Editing a minibinder against a MarR-type helix-turn-helix protein

The target, an HTH MarR-type domain-containing protein from unclassified Bacillota: MFHRFHTDKDTEVIHRFMHNFKPRPRQSDLRPSEIMVLMMISHFVDQNKSSPFPSQISKALNLSRPAITPILNQLEKMGYITRQFDPIDRRKTRIVIQDKAMEAFRANCNMYQKQIDLLKEQMQDDFVLLLELMEKANTLLSNQTKENTDEESI

The starting 91-residue minibinder: SKERKRLESILKLLKSFKSKIEKKGDDEETKKAVSVLSLMESVVEEALENGEDITYVLFRIFALLKRLKKKNPKAYALLQGFMKKLFSLFS

Here is the predicted structure of the unmutated complex.
């Protein structure tokens, strides 16, 4: 219990929500080089409609094969990629990006994403209503703060 | 710091590539590609101001690229040169 001030319940509810919905800096288990490798693989698939060989990854990143291999090993260990034999030349492997990588990008692109995902999943249509009511409140609060004439005259 | 220098390099690349693309045309795909590059600039500028982690910046850049690919594949194709140069900054 807080004993600094006696506040009404409306204020307490708002403060609790703001505290619980605070932005969470994402501490990714991916290093910048690993993120770049995943981005490059995704880009390669978009351009070529096939997964790259390690040699194509090393060429695209201007890194030697010895430099790229530990990155690929770590990504595979973490479940972000798999190595799959090429159907045409089974002596070669292609590096296939996994759904876990796409999920990591989605979850880490927005500091609020984890809280949003939780609320969407648990509240369903009530979350849609919550967002609608927040937008209505935002409009009212923005009009009160901004002195509406300046932006409308431009 | 080393991360700050990398963020500054990414920002310089974004500005240079945006200028290059603007000179090549003003069709709708070019305007959309320029608009996405400007959003990426804002992401990097915010990170420099707030001291945010470069990994977060890379996630956001990637998200903008995937959304552009889905919404406007022709505009996304114009960013191939940017993607190649971005990858090389981490070599």
């Amino acid at each position: 219990m807080f004993h600094r001030f006696h506040t009404d319940k409306d204020t307490e509810v708002i403060h609790r929500f703001m505290h619980n919905f605070k932005p969470r800096p994402r501490q990714s288990d991916l290093r910048p080089s690993e993120i770049m490798v995943l981005m490059m693989i995704s880009h390669f698939v978009d351009q070529n409609k096939s997964s790259p060989f390690p040699s194509q990854i090393s060429k695209a990143l201007n890194l030697s094969r010895p430099a790229i291999t530990p990155i690929l090993n770590q990504l595979e260990k973490m479940g972000y990629i798999t190595r799959q034999f090429d159907p045409i030349d089974r002596r070669k492997t292609r590096i296939v990006i996994q759904d876990k990588a796409m999920e990591a990008f989605r979850a880490n692109c927005n500091m609020y994403q984890k809280q949003i995902d939780l609320l969407k999943e648990q509240m369903q249509d009530d979350f849609v209503l919550l967002l609608e009511l927040m937008e209505k409140a935002n409009t009212l609060l923005s009009n009160q703060t901004k002195e509406n004439t300046d932006e409308e005259s431009i | 710091s080393k991360e700050r220098k990398r963020l500054e390099s990414i920002l310089k690349l974004l500005k240079s590539f945006k200028s290059k693309i603007e000179k090549k045309g003003d069709d709708e795909e070019t305007k959309k590609a320029v608009s996405v590059l400007s959003l990426m600039e804002s992401v990097v500028e915010e990170a420099l101001e707030n001291g945010e982690d470069i990994t977060y910046v890379l996630f956001r850049i990637f998200a903008l690229l995937k959304r552009l690919k889905k919404k406007n594949p022709k505009a996304y194709a114009l960013l191939q040169g940017f993607m190649k140069k971005l990858f090389s900054l981490f070599s």

The site on the target is mostly helical, spanning Pro32 to Gln47, Lys59 to Leu63 and Ala104 to Tyr112, with a loop around Pro25. All structures and binding effects here are computed predictions, and none has been measured. Each design edits the parent, meaning the best binder so far.

1. Phenylalanine 87 to isoleucine in helix 4 comes with serine 91 to asparagine at the tail. The parent has no reliable pose to read contacts from. Predicted binding shows a loss. The variant cannot be placed either, so the cause is unclear.

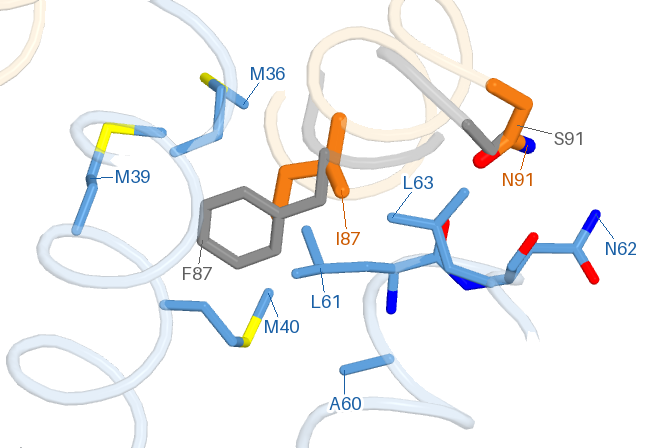
Phenylalanine 87 to isoleucine and serine 91 to asparagine near target Met36 and Leu61, with old side chains gray, new ones orange and target residues blue. These views use one predicted model apiece and draw its polar contacts as dashes; the text follows the consensus of the predictions, so the two can differ.

2. Methionine 83 to isoleucine joins phenylalanine 87 to alanine, both in helix 4 with no known partners. After these edits, predicted affinity is lower. No dependable pose emerges to explain it.

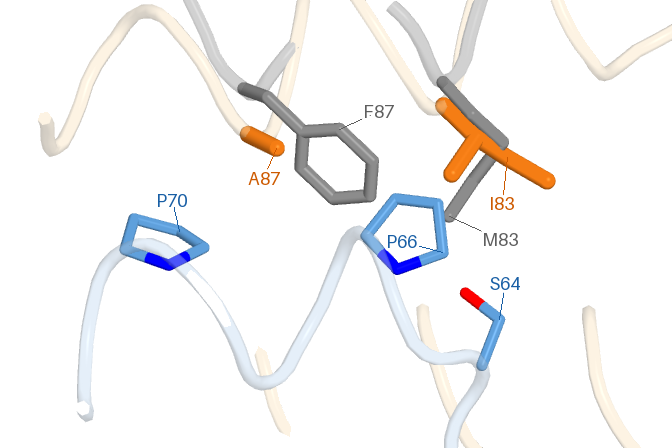
Phenylalanine 87 to alanine and methionine 83 to isoleucine near target Ser64 and Pro66, with the parent overlaid on the new pose.

3. This design tries arginine 6 to glutamine in helix 1 and phenylalanine 87 to histidine, again without known contacts. Modelled binding drops, and the placement stays uncertain.

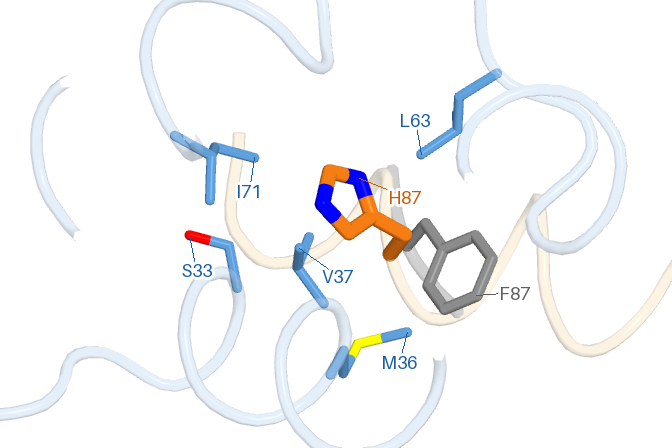
Phenylalanine 87 to histidine near target Met36 and Val37, with the parent overlaid on the new pose.

4. The same unplaced parent takes arginine 6 to tryptophan, threonine 55 to methionine, phenylalanine 59 to asparagine and phenylalanine 87 to leucine. The complex is expected to form less readily, still with no structural explanation.

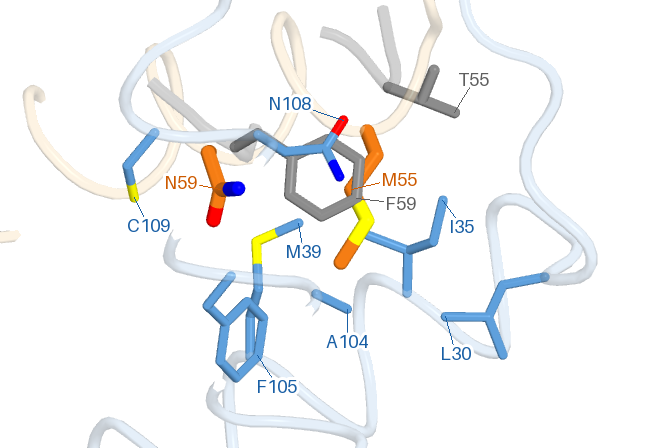
Threonine 55 to methionine and phenylalanine 59 to asparagine near target Ile35 and Phe105.

5. Helix 3, its partners still unknown, takes arginine 60 to asparagine and lysine 69 to aspartate. The prediction is a large improvement, and this becomes the parent. In a now credible pose, Asn60 hydrogen-bonds to the backbone of target Asn108, and Asp69 to target His43. The new bonds or the reduced positive charge may help, but neither edit is tested alone.

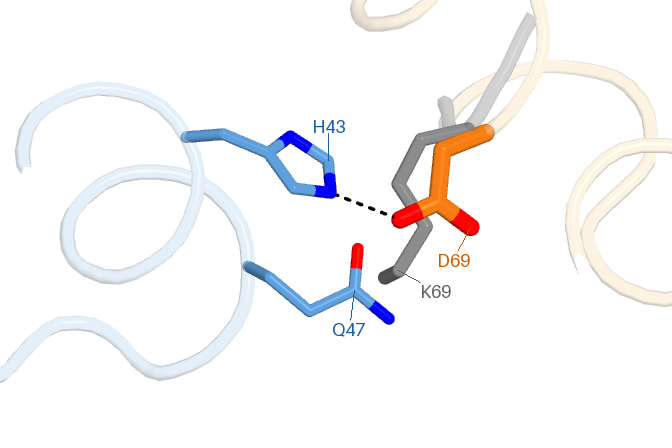
Lysine 69 to aspartate near target His43 and Gln47, with the old binder overlaid on the new pose.

6. Phenylalanine 62 to asparagine replaces a ring lying against target Met36 and Met39, while alanine 63 to phenylalanine enlarges a neighbor of target Cys109. Computed affinity decreases sharply, and the pose becomes unreliable. Lost hydrophobic packing, crowding at 63, or both could be responsible.

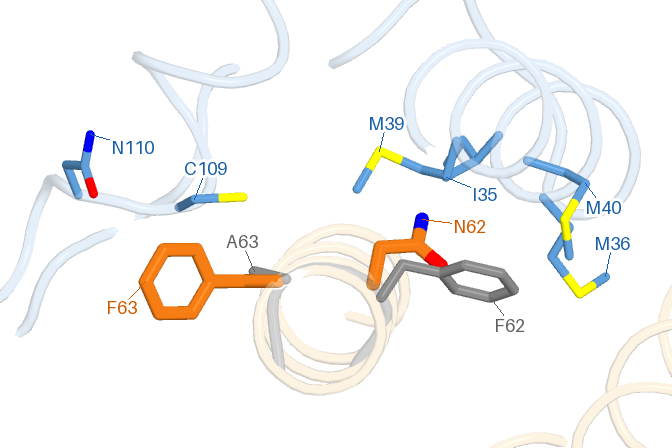
Phenylalanine 62 to asparagine and alanine 63 to phenylalanine near target Met39 and Cys109, overlaid on the parent's pose.

7. Lysine 18 to glutamine and serine 38 to phenylalanine alter helices 1 and 2, where neither residue consistently meets the target. The predicted result is a loss of binding. The replacements make no lasting contact either, but binder Asn60 loses its hydrogen bond and binder Phe59 leaves target Cys109, suggesting an indirect effect on helix 3.

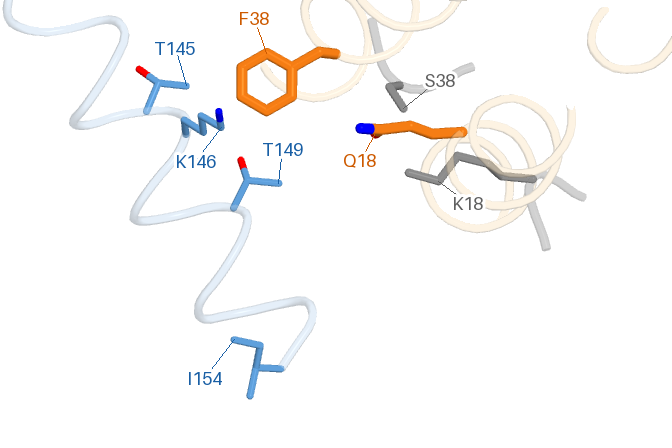
Serine 38 to phenylalanine and lysine 18 to glutamine, with target Lys146 and Thr149.

8. The edits are glutamate 52 to tyrosine, lysine 66 to arginine, aspartate 69 to tyrosine and lysine 84 to glutamine. On the target, the old residues respectively graze the Pro25 loop, pair with Asp46, bond to His43 and touch Asn62. Afterward, predicted affinity is higher, and all four carry forward. Tyr52 lies against target Pro23 and Pro25, Arg66 keeps the salt bridge, Tyr69 bonds to the target's Asp46 backbone, and Gln84 adds target Leu61. Aromatic rings stack well on proline, which may contribute.

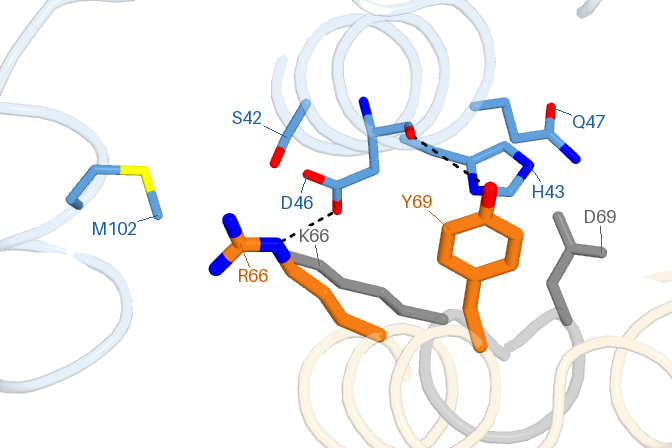
Aspartate 69 to tyrosine and lysine 66 to arginine near target His43, Asp46 and Gln47.

9. This design tries tyrosine 52 to methionine, at those prolines, and threonine 55 to isoleucine, beside target Ile35. Binding drops, per the model. Ile55 adds target Pro32, but Met52 misses target Pro25. Bulk at 55 or the lost ring could be the cost.

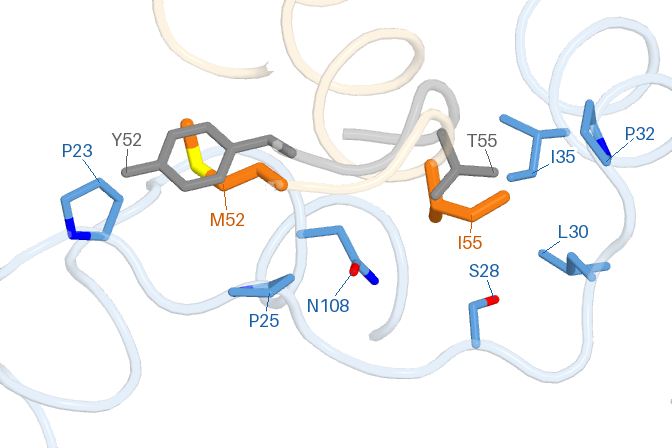
Threonine 55 to isoleucine and tyrosine 52 to methionine near target Pro23, Pro25 and Ile35.

10. Arginine 66 to glutamine replaces a salt-bridge partner of target Asp46, and phenylalanine 87 to serine replaces a ring among target Ser33, Met36, Val37, Leu61 and Leu63. The complex is expected to form about as readily, so the parent stays. Gln66 hydrogen-bonds to target Ser42 and Asp46, and Ser87 to the target's Leu61 backbone, perhaps offsetting what is lost.

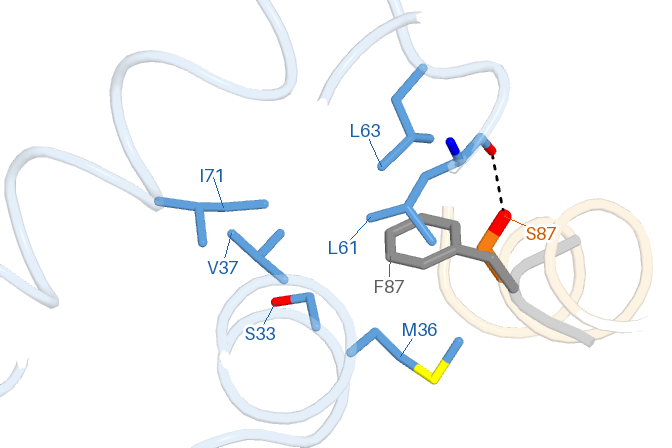
Phenylalanine 87 to serine near target Met36 and Leu61.

11. Aspartate 53 to proline changes a loop residue with no stable partner, and threonine 55 to serine trims a contact with target Ile35. An improvement is predicted, and both carry forward. Ser55 only skims the surface, while Pro53 and binder Tyr56 meet target Pro25 and binder Leu58 regains target Ile35. A stiffer loop and smaller side chain may let helix 3 settle better.

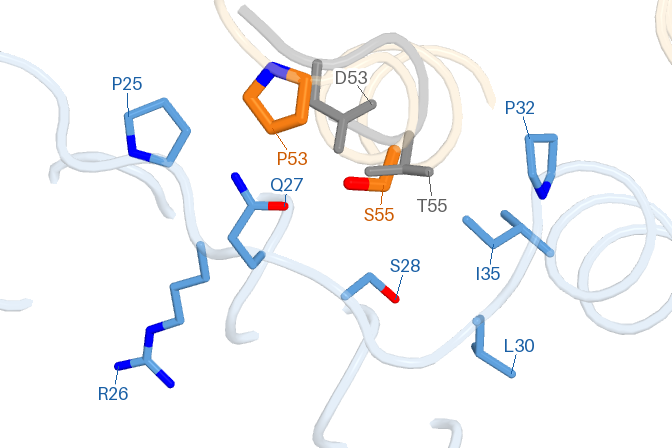
Threonine 55 to serine and aspartate 53 to proline near target Pro25 and Ile35.

12. Tyrosine 52 to histidine changes the ring at target Pro23 and Pro25, and phenylalanine 90 to histidine the ring at target Pro32. Computed affinity is roughly maintained, and the parent stays. His52 bonds to the target's Pro23 backbone, and both histidines still rest on prolines, which may be enough.

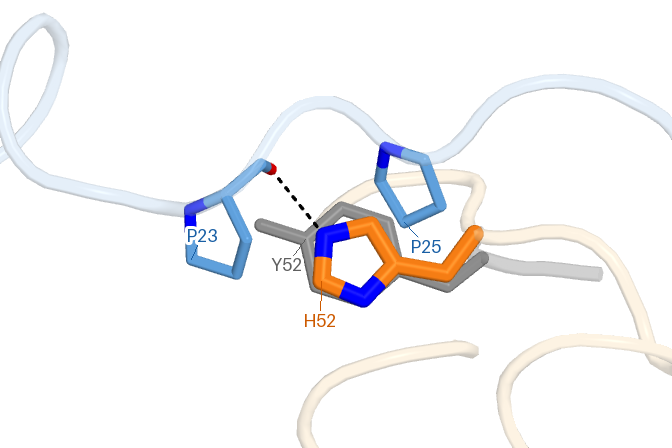
Tyrosine 52 to histidine near target Pro23 and Pro25.

13. Alanine 63 to lysine, beside target Cys109, accompanies methionine 83 to isoleucine, beside target Met39 and Met40. Predicted binding shows a gain, making this the parent. Lys63 adds target Phe105, plausibly through its aliphatic stem. Ile83 makes only glancing contact, perhaps leaving room for binder Phe62, which trades target Ser42 and Phe105 for Met36 and Met40.

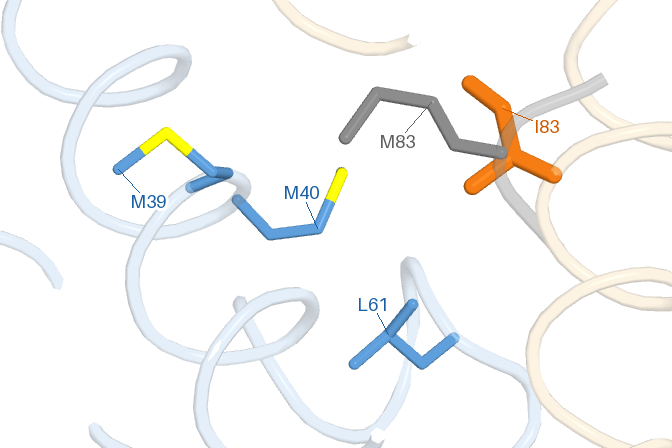
Methionine 83 to isoleucine near target Met39, Met40 and Leu61.

14. Tyrosine 56 to phenylalanine comes with glutamine 84 to glutamate. Tyr56 brushes target Asn108, while Gln84 bonds to the target's Ala60 backbone and touches its Leu61 and Asn62. After the edits, predicted affinity is lower. Phe56 finds target Met111, but Glu84 keeps only Asn62, and binder Phe62 loses target Met40 and His43. Glutamate cannot donate a hydrogen bond to a backbone carbonyl, which may be part of the cause.

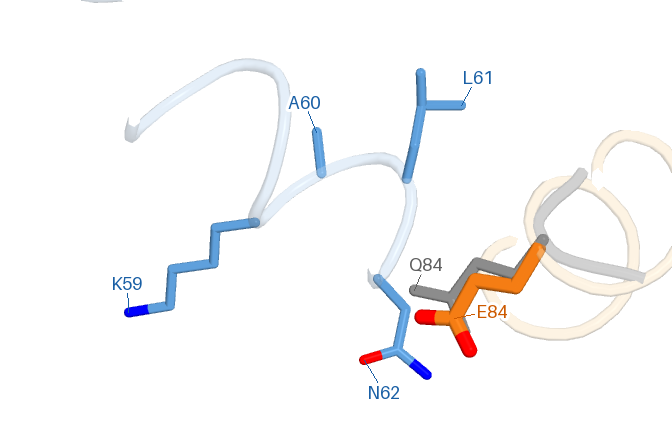
Glutamine 84 to glutamate near target Ala60, Leu61 and Asn62.

15. This design tries tyrosine 52 to methionine, at target Pro25, and lysine 70 to histidine, at a salt bridge to target Asp46. Modelled binding holds steady, and the parent stays. Met52 reaches target Arg24, Pro25 and Met111, and His70 hydrogen-bonds to Asp46. A ring at 52 therefore seems optional here.

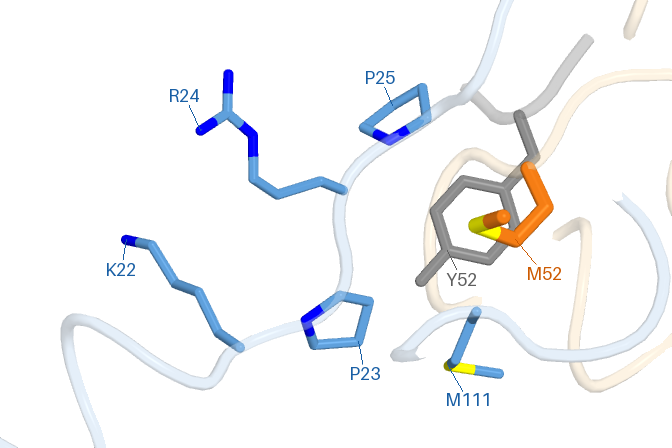
Tyrosine 52 to methionine near target Arg24, Pro25 and Met111.

16. Phenylalanine 62 to tyrosine and phenylalanine 87 to tyrosine add hydroxyls to rings that both touch target Met36. The complex is expected to form less readily. Tyr87 keeps its neighbors, whereas Tyr62 bonds to target Ser42 and leaves target Met36 and Met40. That points toward position 62 without isolating it.

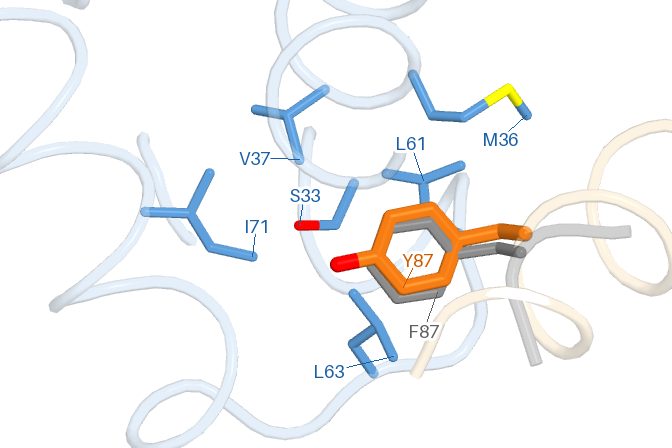
Phenylalanine 87 to tyrosine near target Met36, Val37 and Leu61.

17. Helix 3 takes phenylalanine 59 to methionine, asparagine 60 to tyrosine, phenylalanine 62 to methionine and lysine 63 to tyrosine. The old residues span the target's Ile35 to His43 and Ala104 to Cys109 surfaces. Computed affinity decreases greatly. The tyrosines meet target Cys109, but the methionines cover less than the rings did, and binder Gln84 loses target Leu61 and Asn62. Thinner central packing is a likely contributor.

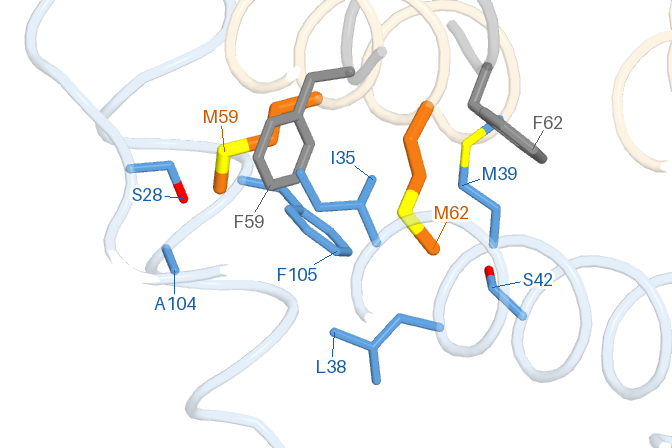
Phenylalanine 59 to methionine and phenylalanine 62 to methionine near target Ile35, Met39 and Phe105.

18. The edits are arginine 4 to glutamate, leucine 14 to isoleucine, asparagine 60 to glutamine and phenylalanine 87 to alanine. Arg4 and Leu14 lack stable target partners, Asn60 grazes target Asn108 and Cys109, and Phe87 fills the patch around target Val37. Predicted binding is on par with the parent, which stays. Ala87 keeps only target Leu61, but Gln60 bonds to the target's Cys109 backbone, possibly compensating.

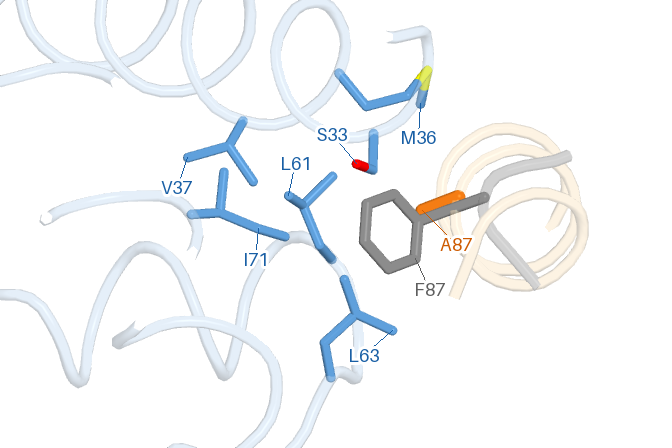
Phenylalanine 87 to alanine near target Val37 and Leu61.

The best overall is design 13, predicted to bind far better than the start: SKERKRLESILKLLKSFKSKIEKKGDDEETKKAVSVLSLMESVVEEALENGYPISYVLFNIFKLLRRLYKKNPKAYALLQGFIQKLFSLFS

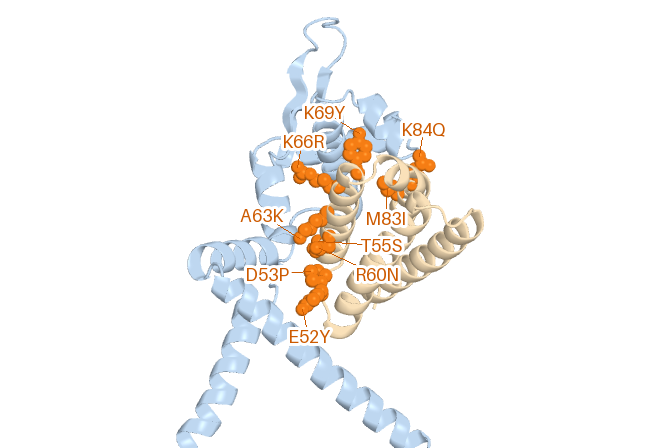
The final complex, with the target pale blue, the binder pale orange and side chains that differ from the start as orange spheres.

The predictions favor a hydrophobic center on binder helix 3, with Leu58, Phe59 and Phe62 covering target Ile35, Met36, Met39, Met40 and Phe105. Nearby, they favor the combination of a long Lys63 and a compact Ile83. On helix 4, binder Leu86, Phe87 and Phe90 surround target Met36, although smaller residues at 87 and histidine at 90 are tolerated alongside other edits once the pose is established.

At the edges, the predictions favor cations or hydrogen-bond donors at binder 66 and 70 for target Asp46, tyrosine at 69 beside target Gln47, and glutamine at 84 for the target's Ala60 backbone. Near target Pro25, they favor a ring or methionine at binder 52, with proline at 53 and a small residue at 55. On the evidence of combined edits, they argue against glutamate at 84, added bulk at 55, restoring both Arg60 and Lys69, and above all replacing the binder's Phe59 or Phe62.